Side-chain swaps in a nanobody against the toxin HicA

The target is the toxin HicA from Peptoniphilaceae, with the sequence: MTKKDKLIKDFRSASAKNKSYKDLVKLAGYLDLKIQQGQGSRFKIFDAKNRKLLELHKKSEDQNFREYEIKYIREMLDKLGV

The starting nanobody, numbered sequentially along its chain, is: QVQLVESGGGMVQPGGSLRLSCAASGFTYKNLLESWVRRAPGKGPEWVSYINEKTGTIDYADSVKGRFTISRDNAKNTLYLQMNSLKPEDTALYYCARWEVNDSLEWREIWGQGTQVTVSS

Predicted complex (target, then binder):
Amino acid sequence: MTKKDKLIKDFRSASAKNKSYKDLVKLAGYLDLKIQQGQGSRFKIFDAKNRKLLELHKKSEDQNFREYEIKYIREMLDKLGV
Amino acid sequence: QVQLVESGGGMVQPGGSLRLSCAASGFTYKNLLESWVRRAPGKGPEWVSYINEKTGTIDYADSVKGRFTISRDNAKNTLYLQMNSLKPEDTALYYCARWEVNDSLEWREIWGQGTQVTVSS
Repeated sequence: MTKKDKLIKDFRSASAKNKSYKDLVKLAGYLDLKIQQGQGSRFKIFDAKNRKLLELHKKSEDQNFREYEIKYIREMLDKLGV
Repeated sequence: QVQLVESGGGMVQPGGSLRLSCAASGFTYKNLLESWVRRAPGKGPEWVSYINEKTGTIDYADSVKGRFTISRDNAKNTLYLQMNSLKPEDTALYYCARWEVNDSLEWREIWGQGTQVTVSS
């Protein structure tokens, strides 16, 4: 299992509650995604083809995502077919 | 800082070929995603191709598959787009773009000024 596959599985499992913005940035690098700063504390994720996939509030890099944020991240993964 | 300079554009007849270059100068971050984007007259930007330096992944827009090839020379820090079998529809201003993130999670998106490609009889 690659580091990429492991991280995807982590976001889809019960382990997702322990994932942070830092982990999401790492995942984006594996999936050819771009992260851009939005207004205030918000950030946006685009695919390599500049299609917007997700917008969330940025947390401190070690602060874990809440359940609804994990749900949106999983929906993004579904759209990407991973 | 980092500057991207495109070159290699020009006028060609249908069926011709051109090779675009995008030379990067200055310090670069890690986790590089590089792309070609084009803007035809009166139209919005259209993604053409990308290469992910970290994973080696390459992809193309359907309209250019089989005709265009993206590549890079790491020693020269230069991105290329080989364009074969050019059509009038490929006429556009071609930009290279680079997406970088550092270990401190700071991102930047860098664009060149573009190079014109004109395909006409």

All structures and binding outcomes here are predictions drawn from modelled interfaces, and none is measured.

The first trial makes two swaps in the binder's CDR3, p.Trp99Tyr and p.Trp107Phe. Trp99 lies against target Lys34, Ile35 and Gln36, and Trp107 against target Tyr21, Ile35 and Gln37. Together the swaps strengthen predicted binding, and the variant becomes the running best. Tyr99 keeps Lys34 and Ile35 and adds a hydrogen bond to the Ile35 backbone, while Phe107 settles on target Val25 and Ile35. Binder Leu33 and Leu105 lose touch with target Lys34 and Lys22, respectively. Smaller rings may fit this strand and helix better, but neither swap can be credited alone.

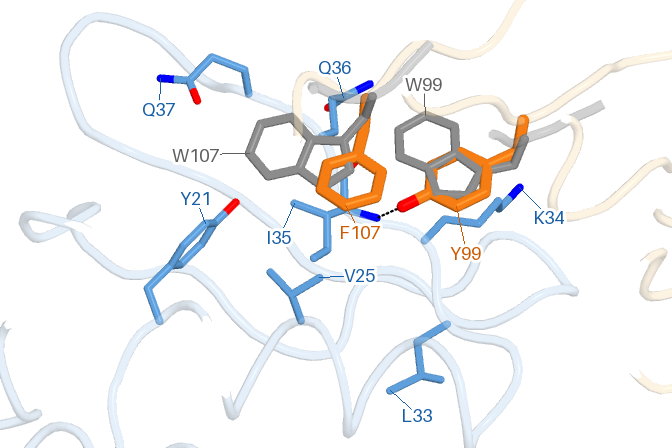
The p.Trp99Tyr and p.Trp107Phe swaps near target Tyr21, Val25, Lys34 and Ile35, with old side chains gray, new ones orange and target residues blue. The close-ups each come from a single predicted structure, whose polar contacts are dashed; some don't hold up in repeat predictions, and the text doesn't count them.

The second trial, p.Glu34Asp, shortens a CDR1 residue that has no steady contact with the target. Relative to the running best, it barely alters the predicted association, and it is not kept. Asp34 makes no lasting contact either, which probably explains why the two acids are interchangeable.

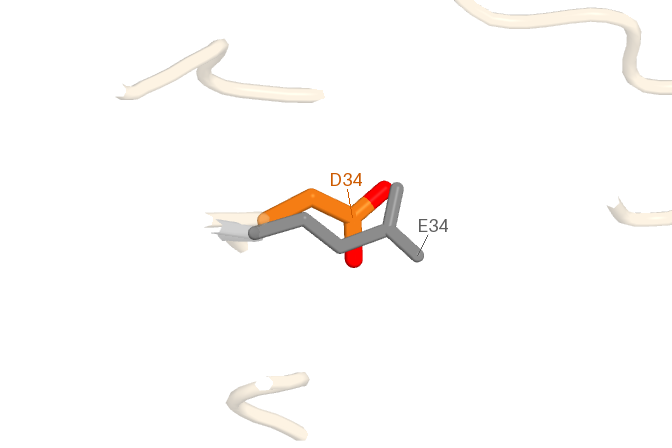
The p.Glu34Asp swap, with no target residue close enough to draw.

In the third trial, p.Tyr99Val removes the ring that touches target Lys34 and hydrogen-bonds to Ile35. Should it be adopted, the target is expected to be held about equally tightly, so Tyr99 stays. Val99 touches only Lys34, while binder Leu33, Lys54 and Thr55 gain contacts with target Lys34, Gly29 and Tyr30, respectively. Either the hydrogen bond contributes little or these gains offset its loss.

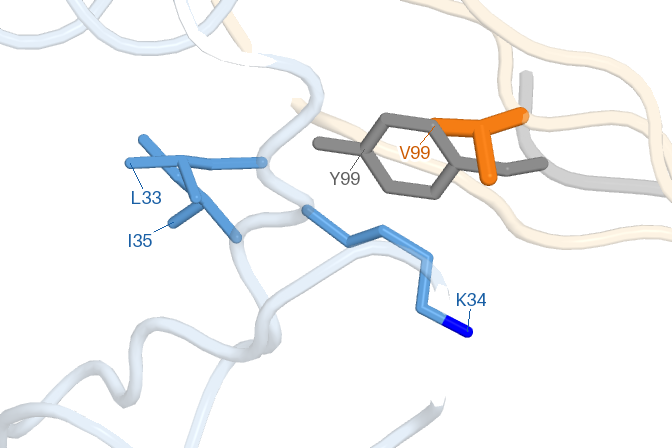
The p.Tyr99Val swap beside target Leu33, Lys34 and Ile35.

The fourth trial applies p.Ser35Asp to a CDR1 serine that only grazes target Ala48. The variant is predicted to engage the target far less strongly than the running best does, and is set aside. Asp35 forms a salt bridge with target Lys34, but binder Glu109 no longer packs against that lysine. The added acid may disturb an existing pairing, or cost more to strip of water than its bridge returns.

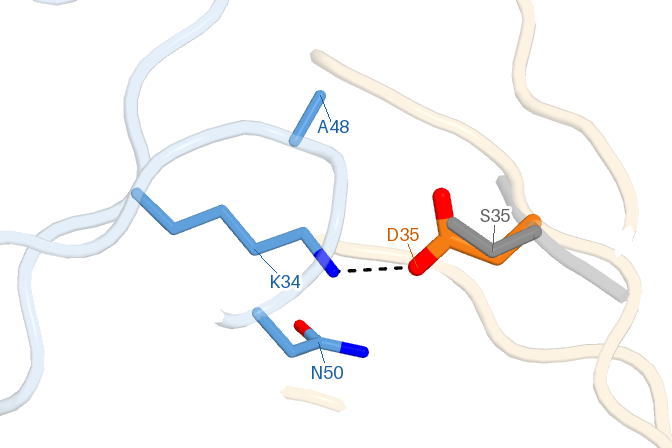
The p.Ser35Asp swap with target Lys34, Ala48 and Asn50.

The fifth trial, p.Tyr50Ile, replaces a CDR2 tyrosine that hydrogen-bonds to target Asp32 and rests against both Asp32 and Ala48. Computed binding strength is far lower than for the running best, and Tyr50 remains. The variant cannot be placed reliably on the target, so its contacts are unknown. Isoleucine has neither the ring nor the hydroxyl, and either loss could matter.

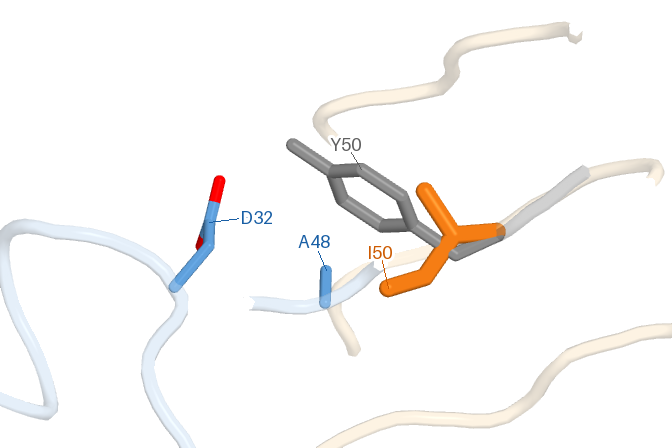
The p.Tyr50Ile variant laid onto the running best's pose, near target Asp32 and Ala48.

In the sixth trial, p.Phe107Val shrinks the binder side chain covering target Val25 and Ile35. The result is much poorer predicted binding, and the swap is dropped. No trustworthy arrangement of the complex emerges. Valine is hydrophobic too, but is probably too short to span a patch shared between a helix and a strand.

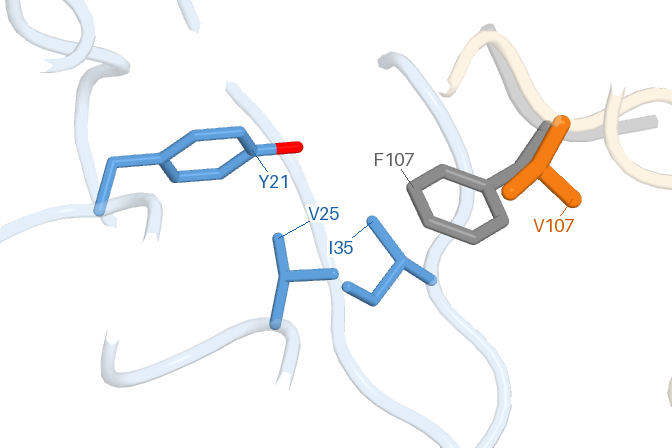
The p.Phe107Val variant overlaid on the running best's pose, with target Tyr21, Val25 and Ile35.

The seventh trial pairs p.Leu33Phe in CDR1 with p.Thr55Arg in CDR2. Binder Leu33 sits against target Asp32 and Ala48, and Thr55 just brushes Asp32. The pair greatly weakens predicted binding and is not carried forward. The modelled complex is too uncertain to yield contacts. Both side chains grow and could crowd the surroundings of Asp32, although their effects cannot be separated.

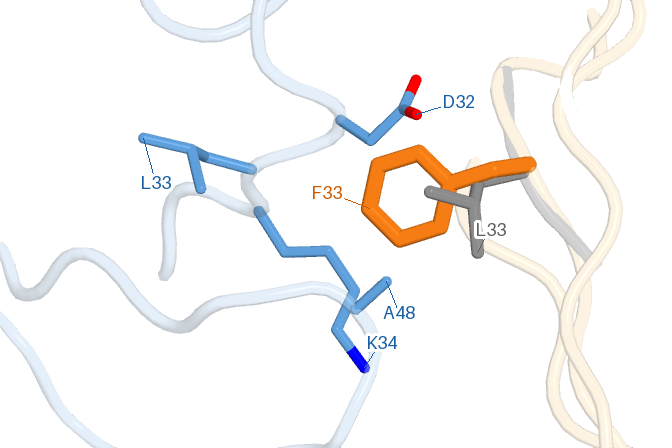
The p.Leu33Phe swap on the running best's pose, among target Asp32, Leu33, Lys34 and Ala48.

The eighth trial combines p.Thr57Tyr with p.Tyr99Leu. Binder Thr57 lightly touches target Asp32, while Tyr99 lies along target Lys34 and Ile35. Relative to the running best, the swaps sharply weaken the predicted association, and neither is kept. The variant has no dependable docked position. Since position 99 tolerates valine, suspicion falls on the bulky Tyr57, but an effect of the leucine is not excluded.

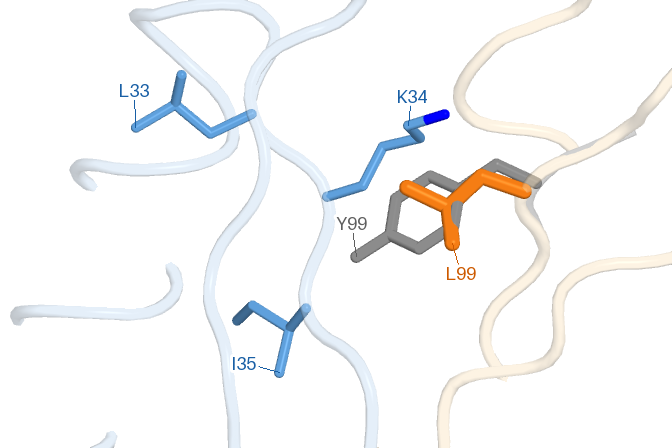
The p.Tyr99Leu swap on the running best's pose, beside target Leu33, Lys34 and Ile35.

The ninth trial, p.Leu33Met, changes only the binder leucine that meets target Asp32 and Ala48. With this swap the target is expected to be held about as tightly as before, and the leucine is retained. Met33 preserves both contacts and also reaches target Lys34. A flexible nonpolar chain of similar size apparently fills the space just as well, with no clear benefit from the extra contact.

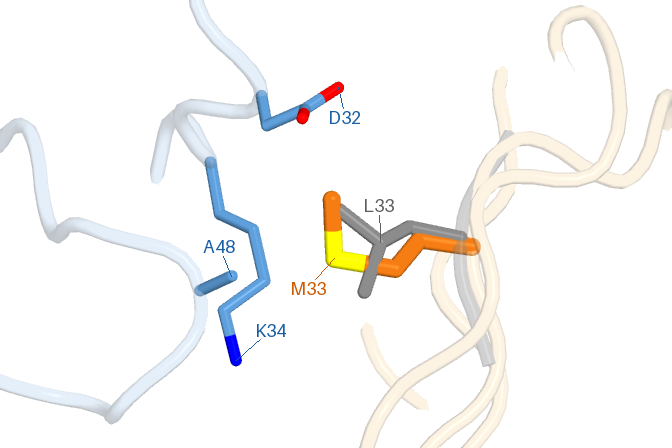
The p.Leu33Met swap with target Asp32, Lys34 and Ala48.

The tenth trial introduces p.Thr57Ser and p.Tyr99Pro, replacing the threonine at the edge of target Asp32 and the tyrosine on target Lys34 and Ile35. In the model, the variant engages the target about as strongly as the running best, which stands. Ser57 hydrogen-bonds to Asp32, whereas Pro99 has no persistent contact. Binder Leu33 reaches Lys34, and binder Ser104 and Leu105 gain backbone hydrogen bonds with target Lys58 and Tyr21, respectively. These additions may compensate for the missing ring.

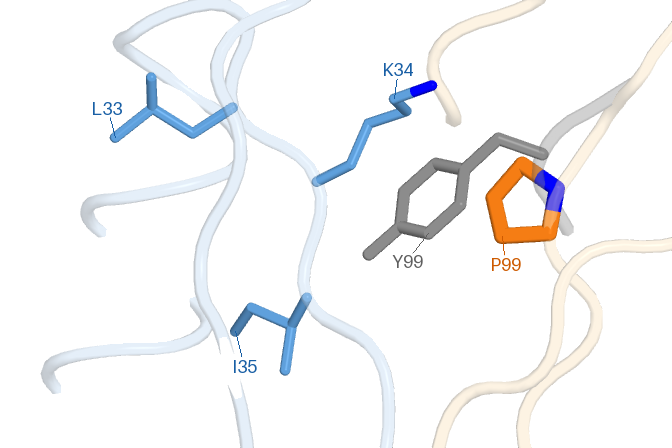
The p.Tyr99Pro swap next to target Leu33, Lys34 and Ile35.

In the eleventh trial, p.Phe107Tyr adds a hydroxyl to the ring resting on target Val25 and Ile35. Predicted binding strength is lower than for the running best, so Phe107 stays. Tyr107 touches the same two residues, and the contacts alone do not explain the loss. A polar group may be poorly accommodated on this nonpolar patch.

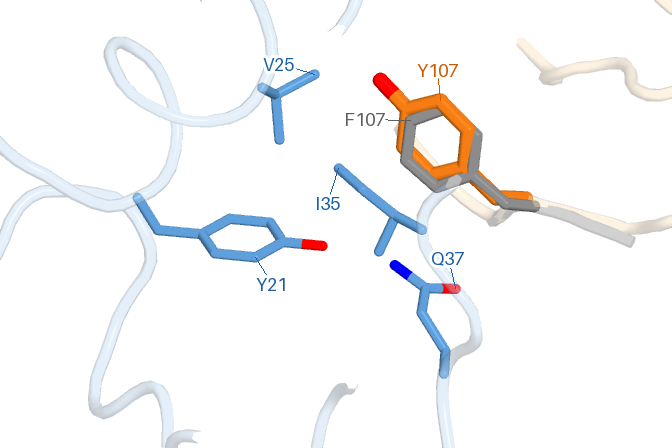
The p.Phe107Tyr swap among target Tyr21, Val25, Ile35 and Gln37.

The twelfth trial joins p.Leu33Lys to p.Ser104Thr. Binder Leu33 contacts target Asp32 and Ala48, and Ser104 in CDR3 skims target Glu61. The net prediction is poorer binding, and both swaps are discarded. Lys33 forms a salt bridge with Asp32, touches target Lys34 and hydrogen-bonds to the backbone of the target's own Leu33, but leaves Ala48. Thr104 has no steady partner, and binder Asn52 stops packing against Asp32. Burying a charge may cost more than the new bonds repay, though the threonine could share responsibility.

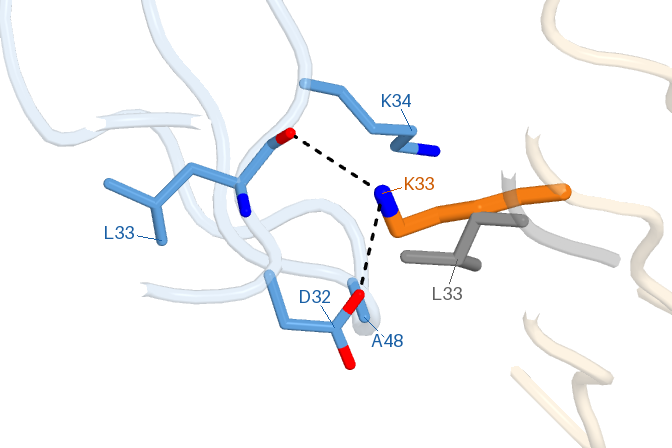
The p.Leu33Lys swap facing target Asp32, Leu33, Lys34 and Ala48.

The thirteenth trial, p.Glu53Leu, replaces a CDR2 acid that makes no steady contact with the target. The swap strengthens predicted binding and joins the running best. Leu53 has no regular contact either, but binder Thr55 now meets target Tyr30, and binder Leu105 gains contacts with target Tyr21 and Val25. The effect seems indirect, perhaps arising from a shift in the loop or the removal of negative charge from a loop that faces target Asp32.

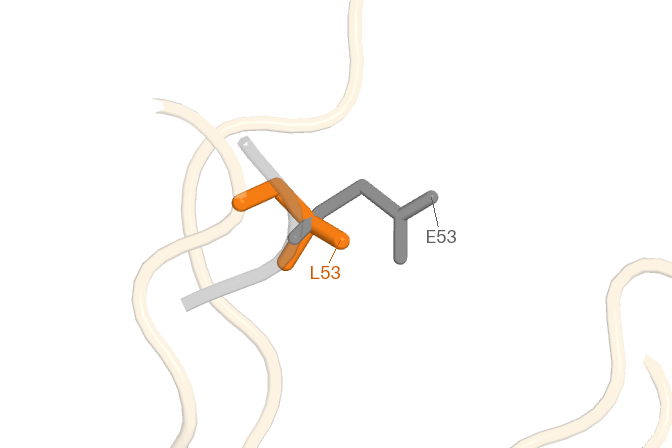
The p.Glu53Leu swap, with no target residue near enough to be shown.

In the fourteenth trial, p.Asp59Phe replaces the CDR2 aspartate that forms a salt bridge with target Lys49. Relative to the running best, the predicted association is far weaker, and Asp59 is kept. The binder's placement becomes too uncertain to interpret. The cause could be the lost charge pairing or the arrival of a large nonpolar ring beside a charged target loop.

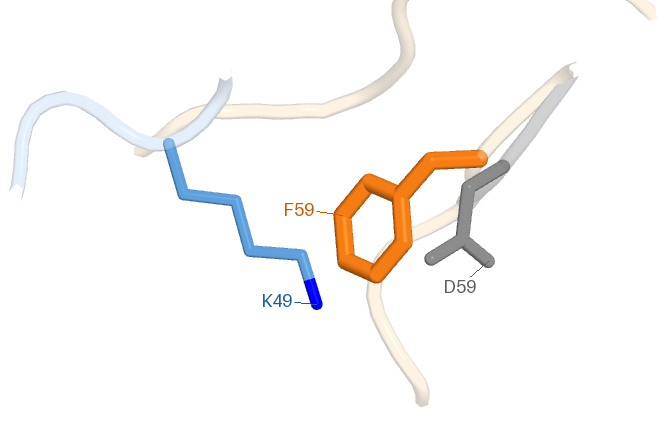
The p.Asp59Phe variant laid onto the running best's pose, beside target Lys49.

The fifteenth trial, p.Tyr50Phe, removes the hydroxyl that bonds to target Asp32 while keeping the ring that lies against Asp32 and Ala48. Should it be adopted, the target is expected to be held far more weakly, so the tyrosine remains. As with isoleucine, no reliable complex is obtained. Because the ring alone does not suffice, the hydrogen bond is probably the essential contribution.

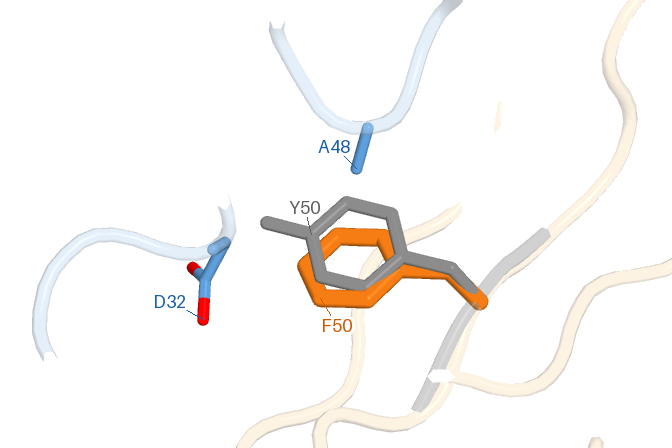
The p.Tyr50Phe variant overlaid on the running best's pose, with target Asp32 and Ala48.

The sixteenth trial applies p.Glu109Tyr to the CDR3 glutamate that lies against target Lys34 and forms a salt bridge with it. The variant is predicted to engage the target much less strongly than the running best does, and is set aside. Tyr109 still touches Lys34 but cannot pair with its charge, and binder Leu33 loses target Ala48. Contact alone seems a poor substitute for the acid here.

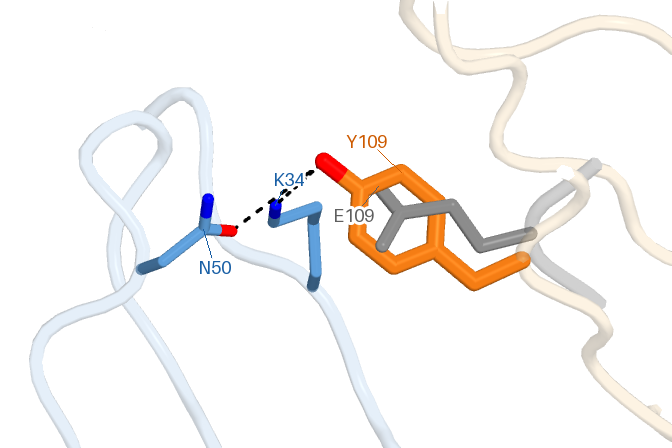
The p.Glu109Tyr swap near target Lys34 and Asn50.

In the seventeenth trial, p.Lys54Ile replaces a CDR2 lysine that leans on Gly29 and Tyr30 in a target helix. Computed binding strength is higher than for the running best, and the swap is adopted. Ile54 touches the same two residues, while the salt bridge between binder Asp59 and target Lys49 disappears, so the contacts do not explain the gain. A branched, uncharged side chain may simply suit the glycine and aromatic ring better.

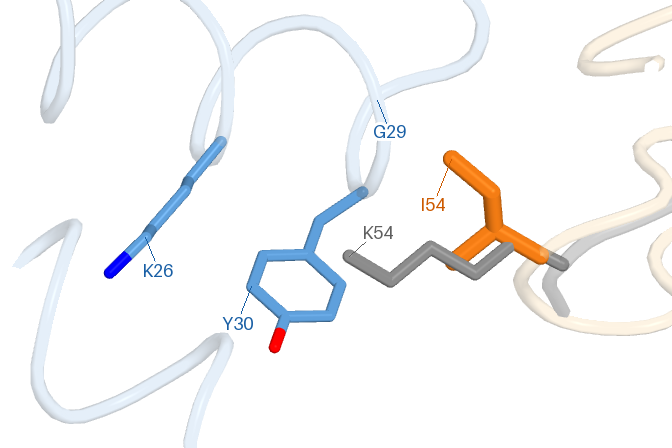
The p.Lys54Ile swap beside target Lys26, Gly29 and Tyr30.

The best design overall carries p.Glu53Leu, p.Lys54Ile, p.Trp99Tyr and p.Trp107Phe. Its predicted binding is far better than that of the starting nanobody, and its interface is modelled with confidence. Its sequence is: QVQLVESGGGMVQPGGSLRLSCAASGFTYKNLLESWVRRAPGKGPEWVSYINLITGTIDYADSVKGRFTISRDNAKNTLYLQMNSLKPEDTALYYCARYEVNDSLEFREIWGQGTQVTVSS

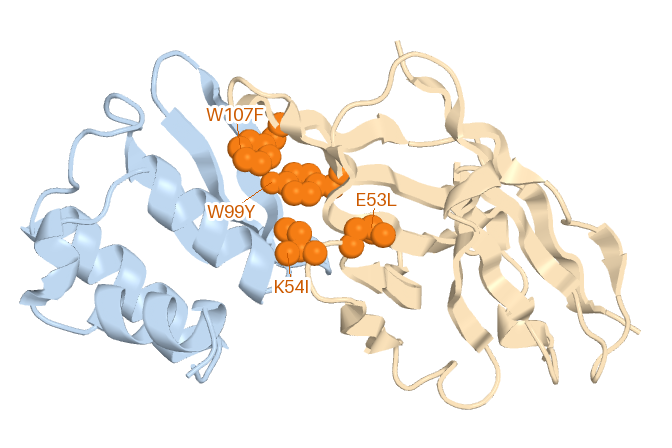
The whole final complex, with the target pale blue, the binder pale orange and the side chains that differ from the start as orange spheres.

Against HicA, the predictions favor a binder that combines specific polar pairings with well-fitted nonpolar side chains. Binder position 50 calls for tyrosine, whose hydroxyl joins Asn52 in hydrogen-bonding to target Asp32, and position 109 for an acid to pair with target Lys34. Position 107 is best served by phenylalanine over target Val25 and Ile35, where tyrosine fares worse and valine far worse. Nonpolar residues are preferred to the original charged ones at binder positions 53 and 54, although only the latter steadily touches the target. Position 33 accepts leucine or methionine, and position 99 is permissive, tolerating valine and, alongside Ser57, proline.

The predictions disfavor an acid at binder position 35 and phenylalanine in place of Asp59, even though the best design does without that aspartate's salt bridge. Bulky or positively charged replacements around target Asp32, at binder positions 33, 55 and 57, also look unwise, though that evidence comes only from paired swaps. An added salt bridge is no assurance of stronger predicted binding, particularly where it disturbs contacts already in place.